# A nanobody against a Brocadia HEPN domain protein

The starting design was a nanobody modelled against a largely helical surface of a HEPN domain protein from Brocadia, touching it with all three CDR loops and part of its framework. All structures and outcomes here come from a prediction model, and real binding may differ.

Target: MYKTGRYIYVVYMAQQAIEKVVKALIEAEGKIIPFEHNLRRLLNITGSIRDFPDDWWTKIDFLSQYYLNARYKEDITILQNKITSEVAKEFLNFAKEVTEWCTLRIKSIEL

Starting nanobody: QVQLVESGGGSVQAGGSLRLSCAASGVTGTIPIMGWFRQAPGKQREFVAAIRWSGGSTYYADSVKGRFTITRDNAKNTMYLQMDSLKPEDTAVYYCNALVRGSDGDTDLYWGQGTQVTVSS

Structure prediction before any mutation:
Amino acid sequence: MYKTGRYIYVVYMAQQAIEKVVKALIEAEGKIIPFEHNLRRLLNITGSIRDFPDDWWTKIDFLSQYYLNARYKEDITILQNKITSEVAKEFLNFAKEVTEWCTLRIKSIEL
Amino acid sequence: QVQLVESGGGSVQAGGSLRLSCAASGVTGTIPIMGWFRQAPGKQREFVAAIRWSGGSTYYADSVKGRFTITRDNAKNTMYLQMDSLKPEDTAVYYCNALVRGSDGDTDLYWGQGTQVTVSS
């Protein structure tokens, strides 16, 4: 019997991975990295915002909903029922996508 | 030794089309993402398009959306850039690059040598 509580760590890992790589992109673009955890706000700071796929905004909001609920210990039973292995895989795949895209851009800025 | 080789550049009249290719060889690991960048004289190098191995997601600079199409053939480790409705401002050296994950887990970025695209008015 799988413990649904283990999938909640995927939410934290995905949020942190995306936050880190987007902040690295902001820094590589020569901009000041804000003290900010909101992924939508971070993405709006980058000079690359118009190059993002439109579906990233929906995925960001979806992840952010789970992250905020998990971080502030709202009703964990309801959250655990929403975090299936399929949802966790979606978050991991999205974090990987954002990381790959941003890493390509970051390394392409280097002189 | 990883090598990226561009082809398909040339001169064309405004409104015309060109198709660029980028073939990767010497890859012992994986290539999570490949991209096209361009640099016009006196300007900074800019992003044009990218394509992921996994799922085939594509990404375009706003200036080329609807005119350029990136595709790839994973079996050949080759990506293509179909450039339609070309404008004089598309004139640049086009570089392909690839983020390669080696067998040791390290990722490195590799660049092709570039191919010239010239669009005459």

Numbering is sequential along each chain and follows no antibody scheme.

In CDR1, P32 and I33 lay against the target's E100, with I33 also reaching L104. In CDR2, R52 formed a salt bridge with the target's E100, while Y59 touched P53 and W101 and hydrogen-bonded to E97. In CDR3, L99 and L109 met the target's K107, and N97 hydrogen-bonded to S108. Framework residues covered the target's D51, R105 and S108.

All edits were to the nanobody, each design being built on and compared with the best so far, called the working design.

## 1. I33H and L109S

This pair was predicted to be very harmful, and the model could not place the nanobody confidently. I33 had rested on the target's E100 and L104, and L109 on K107. Both replacements were more polar, so lost hydrophobic packing is a plausible cause.

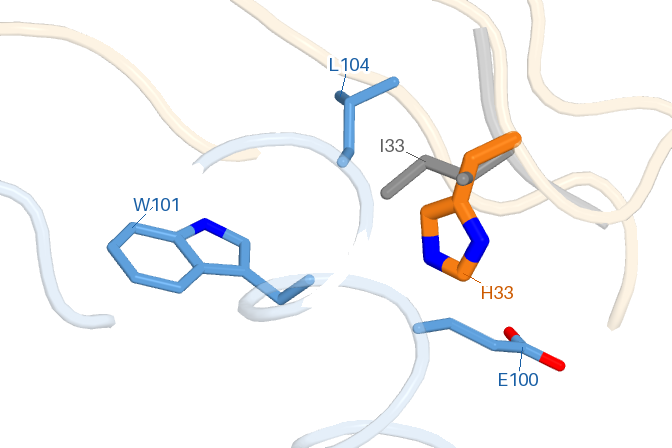
I33H laid onto the earlier pose near the target's E100, W101 and L104, with the old side chain gray, the new one orange and target residues blue. Dashes in these pictures mark polar contacts in a single prediction; a bond that most other predictions lack is treated as absent in the text.

## 2. G35I and R52K

The design scored far below the working design and had no reliable pose. G35, in CDR1, had only grazed the target's L104, and isoleucine may not have fitted there. Lysine kept R52's charge but offered fewer hydrogen-bond donors to the target's E100.

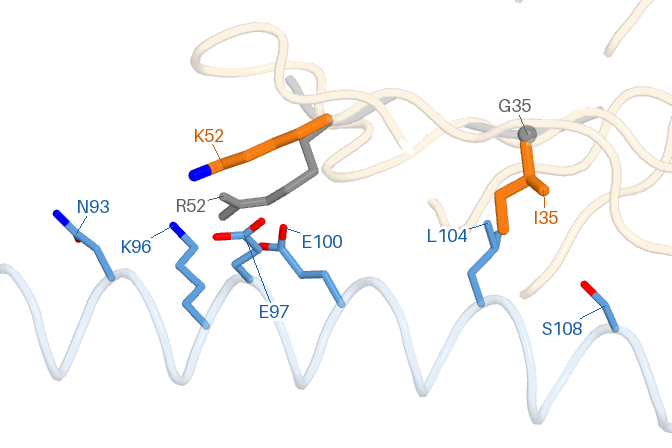
R52K and G35I overlaid on the earlier pose, with the target's E97, E100 and L104.

## 3. S57G and L109D

These edits were predicted to destabilize the complex severely, leaving its arrangement uncertain. S57, in CDR2, had hardly touched the target's E97. Aspartate might have paired with the target's K107, but it gave up the leucine surface that had lain against that lysine.

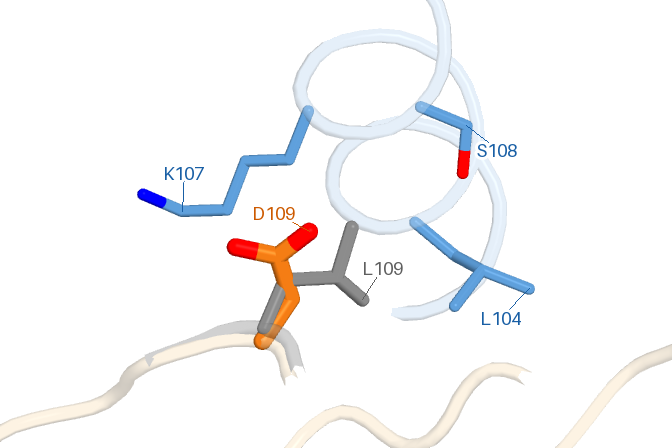
L109D superimposed on the earlier pose, beside the target's L104, K107 and S108.

## 4. R52K and S57D

By the model, this nanobody was much less likely to bind, and no dependable pose emerged. Aspartate brought negative charge near the target's E97, and repulsion may have compounded any disturbance to R52's salt bridge with the target's E100.

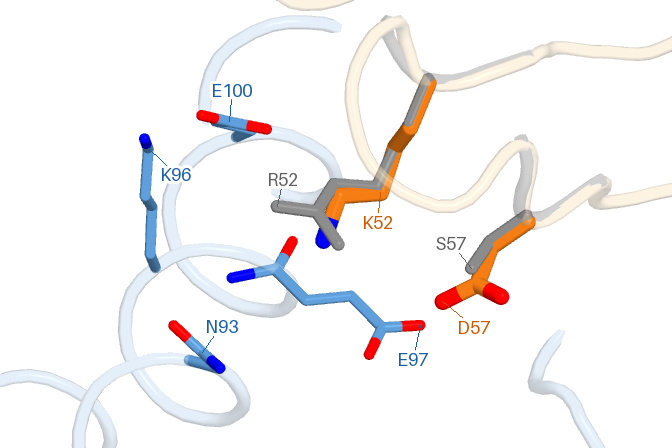
R52K and S57D laid onto the earlier pose, near the target's E97 and E100.

## 5. R52H and T107F

The combination was computed to be favorable and became the working design. H52 replaced the salt bridge with hydrogen bonds to the target's E100 and the backbone of E97, touching both residues. In CDR3, T107 had only brushed the target's K107, whereas F107 rested on T103.

Elsewhere, I33 gained the target's W101, while Y59 lost E97 and L99 lost the target's K107. Either the compact histidine or the added aromatic surface could explain the gain.

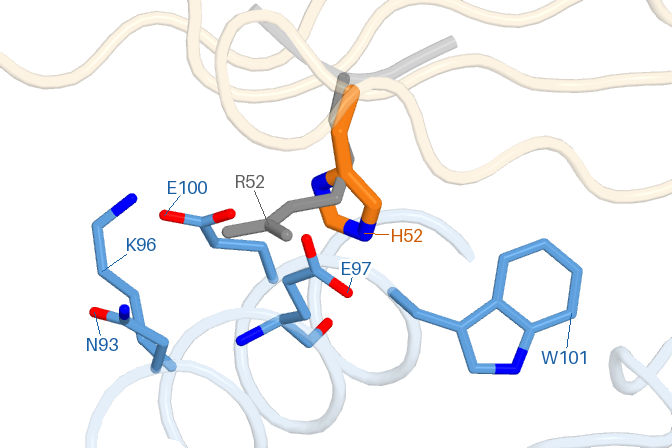
R52H beside the target's E97, E100 and W101.

## 6. H52K and N97Y

This design scored far below the new working design, without a trustworthy pose. Lysine removed the ring that had hydrogen-bonded to the target's E97 and E100. Tyrosine was perhaps too bulky where the small N97 had bonded to the target's S108.

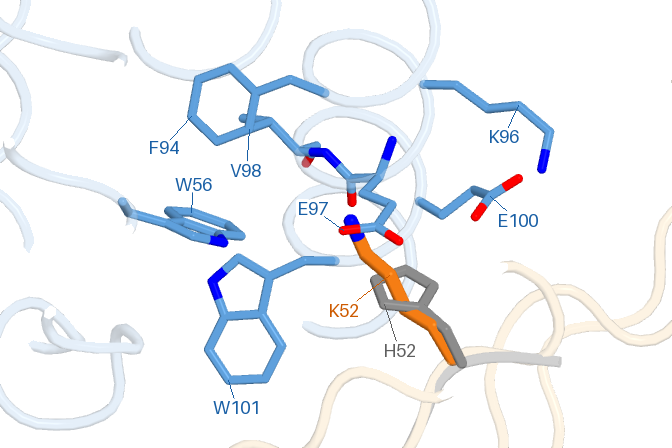
H52K overlaid on the earlier pose, among the target's E97, E100 and W101.

## 7. I33Y and S57Y

The two tyrosines were computed to be highly unfavorable, and the placement was uncertain. I33 had fitted against the target's E100, W101 and L104, while S57 now hydrogen-bonded to E97 in the working design. A buried hydroxyl at 33 or crowding at 57 could have been responsible.

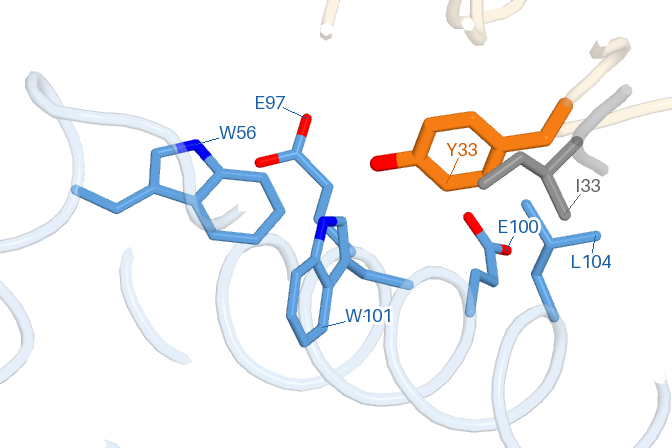
I33Y with the target's E97, E100, W101 and L104.

## 8. H52K and Y59V

These edits were predicted to be harmful. The pose shifted, and K52 formed a salt bridge with the target's E100 in place of histidine's hydrogen bonds. The smaller V59 kept the target's P53 and W101 but lost W56. Restoring a charge pair apparently did not offset these losses.

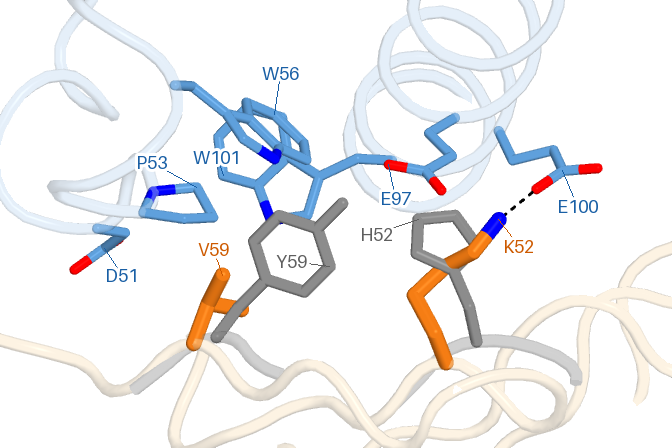
Y59V and H52K near the target's P53, W56, E97, E100 and W101.

## 9. H52N and Y59V

The model found this design much less likely to bind and settled on no convincing pose. It differed from design 8 only at position 52, so asparagine fared worse than lysine alongside V59. Lacking both a ring and a charge, it may have held the target's E97 and E100 poorly.

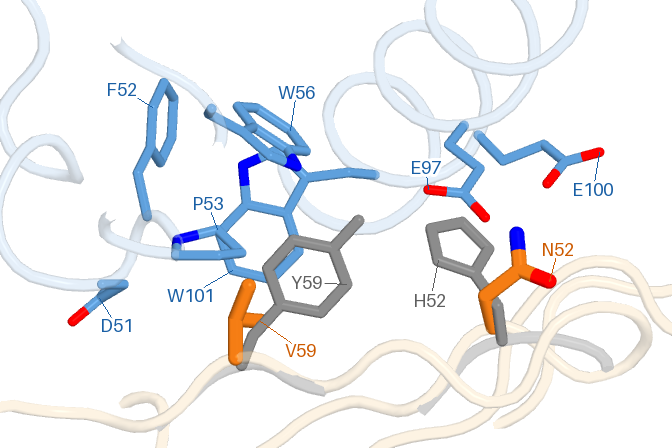
Y59V and H52N laid onto the earlier pose, near the target's P53, W56, E97 and E100.

## 10. I33S and H52R

A large destabilization was predicted, with no reliable placement. Serine removed most of the side chain covering the target's W101 and L104. Arginine had supported a pose at the start, which makes serine the likelier cause, though it was not tested alone.

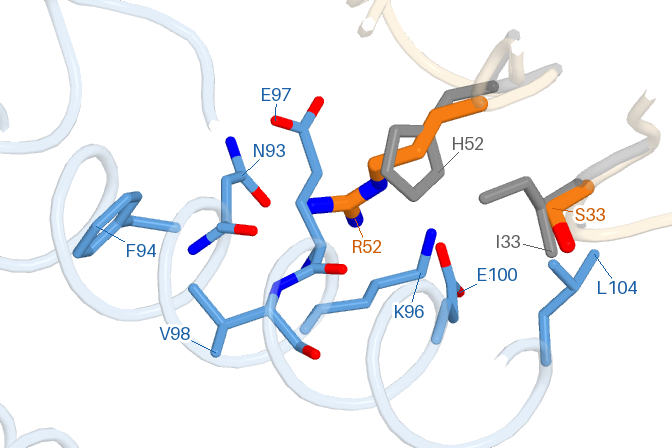
H52R and I33S superimposed on the earlier pose, with the target's E97, E100 and L104.

## 11. P32S and I33F

This CDR1 pair was predicted to be helpful and was carried forward. S32 kept proline's contact with the target's E100 and added a hydrogen bond to it. F33 met the same E100, W101 and L104 as isoleucine, presumably with a broader nonpolar face. Either edit may have driven the gain.

Y59 regained its hydrogen bond to the target's E97 and reached F52, and L99 picked up L104. H52 no longer packed against the target's E100, and framework K65 lost a hydrogen bond to the target's R50 backbone.

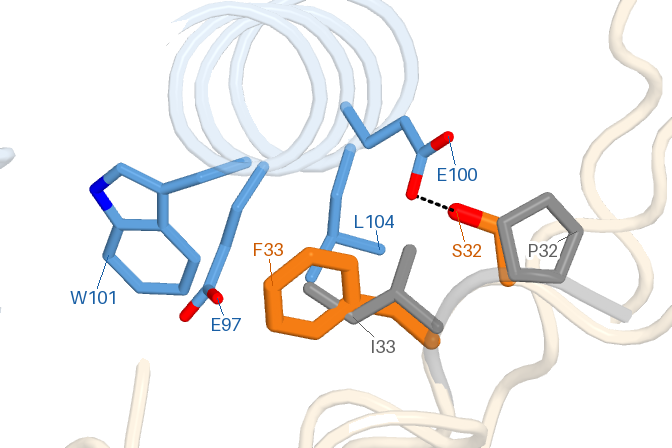
I33F and P32S beside the target's E97, E100, W101 and L104.

## 12. V100I and D106E

These edits were predicted to be harmless but no improvement, so the working design stayed. Neither CDR3 position touched the target consistently before or after, which probably explains why conservative changes mattered so little.

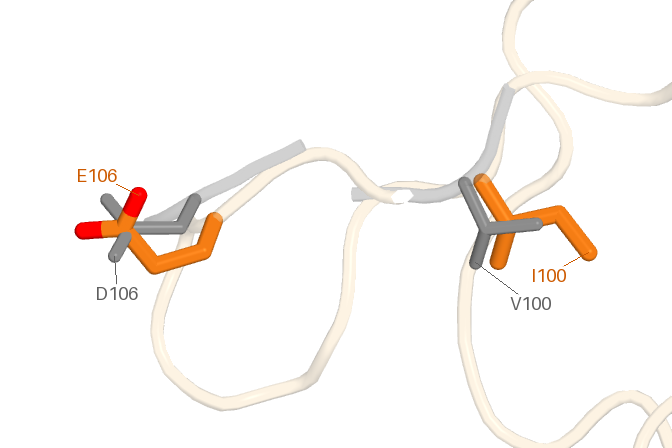
V100I and D106E, with no target residue close enough to draw.

## 13. S32Y and S57Y

The pair scored far below the working design and left the pose in doubt. The serines had hydrogen-bonded to the target's E100 and E97, respectively. Tyrosine holds its hydroxyl much farther from the backbone, probably too far to preserve those bonds.

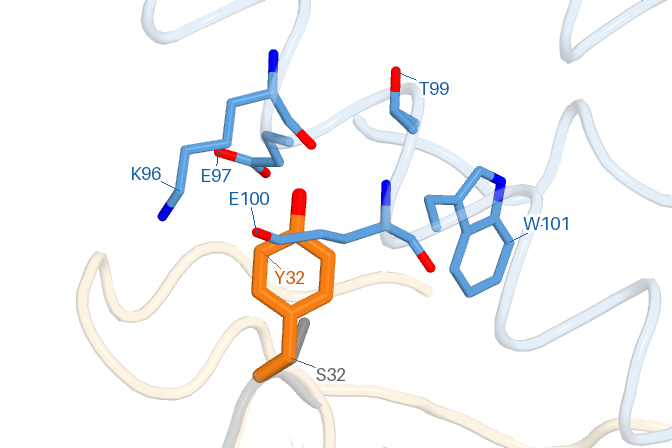
S32Y overlaid on the earlier pose, near the target's E97, E100 and W101.

## 14. N97H and L99K

These CDR3 edits were computed to be strongly unfavorable, with no credible pose. Histidine may have disrupted N97's bond to the target's S108. Lysine put a positive charge where leucine had covered the target's T103 and L104, close to the target's own K107.

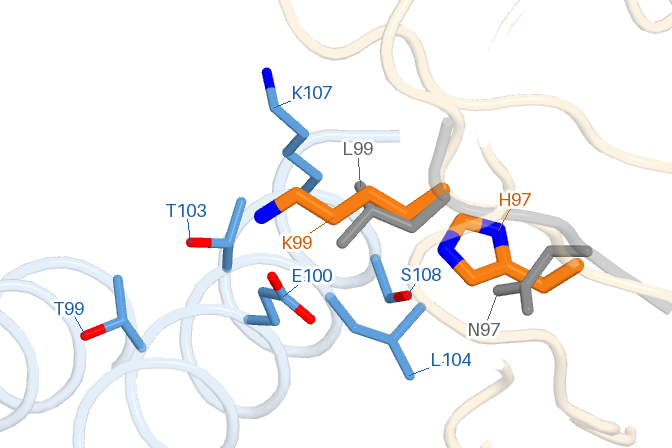
L99K and N97H laid onto the earlier pose, beside the target's T103, L104, K107 and S108.

## 15. F33T and L99N

By the model, binding became far less likely, and the nanobody had no well-defined position. Both original side chains had rested on the target's L104. Their smaller, polar replacements probably left that hydrophobic patch poorly covered.

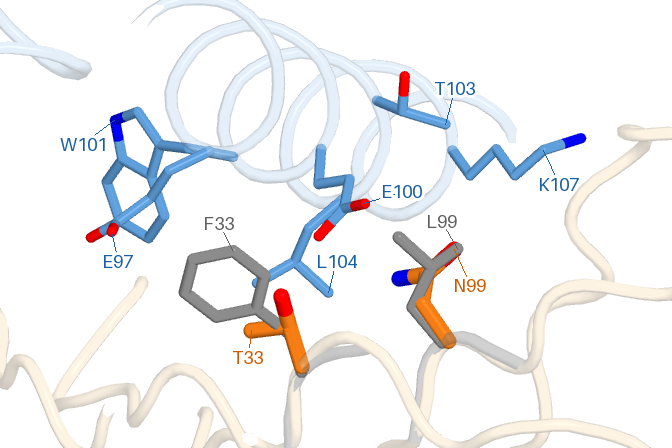
L99N and F33T superimposed on the earlier pose, with the target's W101, T103 and L104.

## 16. S57R and L99Y

This pair was predicted to be very harmful, despite making new contacts. R57 exchanged serine's hydrogen bond for salt bridges with the target's D55 and E97. Y99 kept the target's T103 and L104 and added E100 and K107, while framework D62 and K65 engaged the target's R50.

However, H52 lost its hydrogen bond to the target's E100, Y59 lost the target's F52, and Y60 lost a backbone hydrogen bond with D51. The larger residues may have displaced well-fitted neighbors, though the contacts do not clearly explain so large a drop.

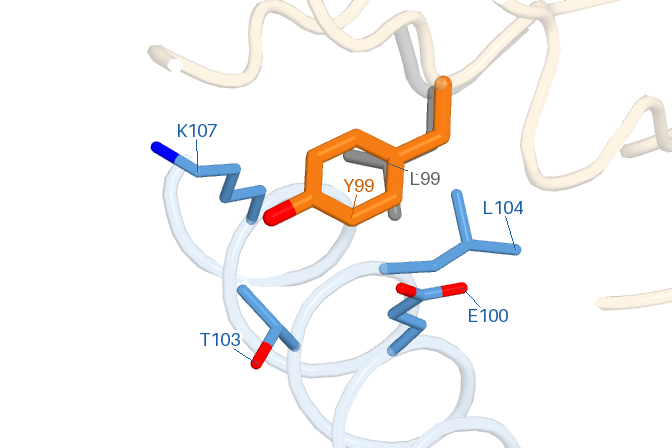
L99Y beside the target's E100, T103, L104 and K107.

## 17. L99V and F107T

The design scored far below the working design and could not be placed confidently. L99 had covered the target's T103 and L104. F107 had lain on the target's E100 and T103, with a backbone hydrogen bond to K107. Shrinking both probably removed too much CDR3 packing.

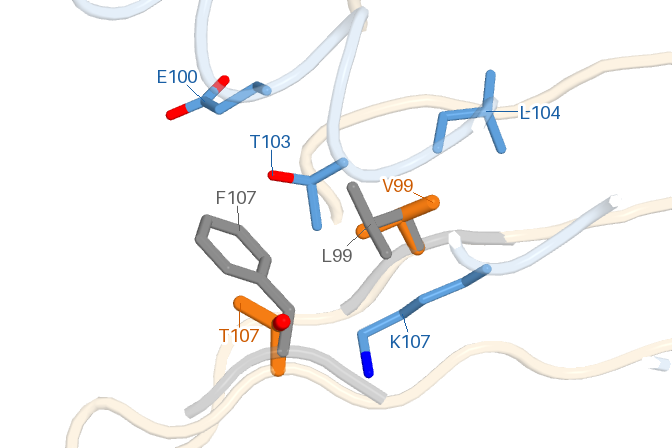
F107T and L99V overlaid on the earlier pose, near the target's E100, T103, L104 and K107.

## What the predictions favor

Design 11 was the best overall, carrying P32S, I33F, R52H and T107F. It scored above the start and had a confidently predicted interface.

Final nanobody: QVQLVESGGGSVQAGGSLRLSCAASGVTGTISFMGWFRQAPGKQREFVAAIHWSGGSTYYADSVKGRFTITRDNAKNTMYLQMDSLKPEDTAVYYCNALVRGSDGDFDLYWGQGTQVTVSS

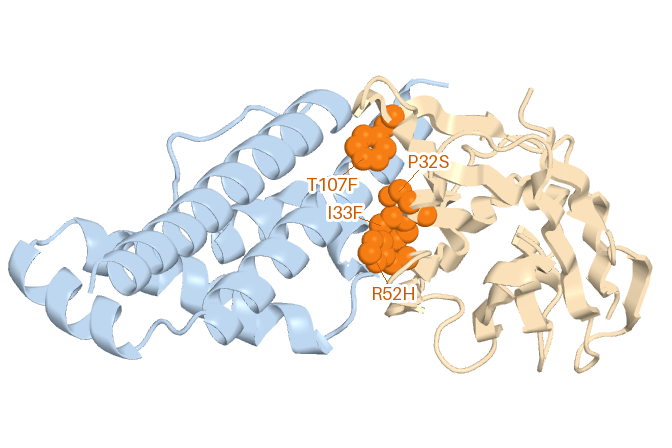
The whole final complex, with the target pale blue, the nanobody pale orange and side chains that differ from the start as orange spheres.

The predictions favor compact hydrogen-bonding side chains facing the target's E97 and E100, supplied by the nanobody's S32, H52 and S57. Beside them, the target's W101, T103 and L104 suit nonpolar cover from the nanobody's F33, L99 and F107. The nanobody's Y59 spreads an aromatic ring over the target's P53, W56 and W101. At the other end, the small polar N97 bonds to the target's S108, which the nanobody's F37, L109 and W111 surround with hydrophobic surface.

Because edits came in pairs, most single-position preferences remain inferences. The predictions argue against polar groups at nanobody positions 33, 99 and 109, against bulk at 35, 57 and 97, and against shrinking 59, 99 or 107. Added salt bridges to the target's acidic residues did not rescue the designs that made them, so the model appears to favor close fit over extra charge.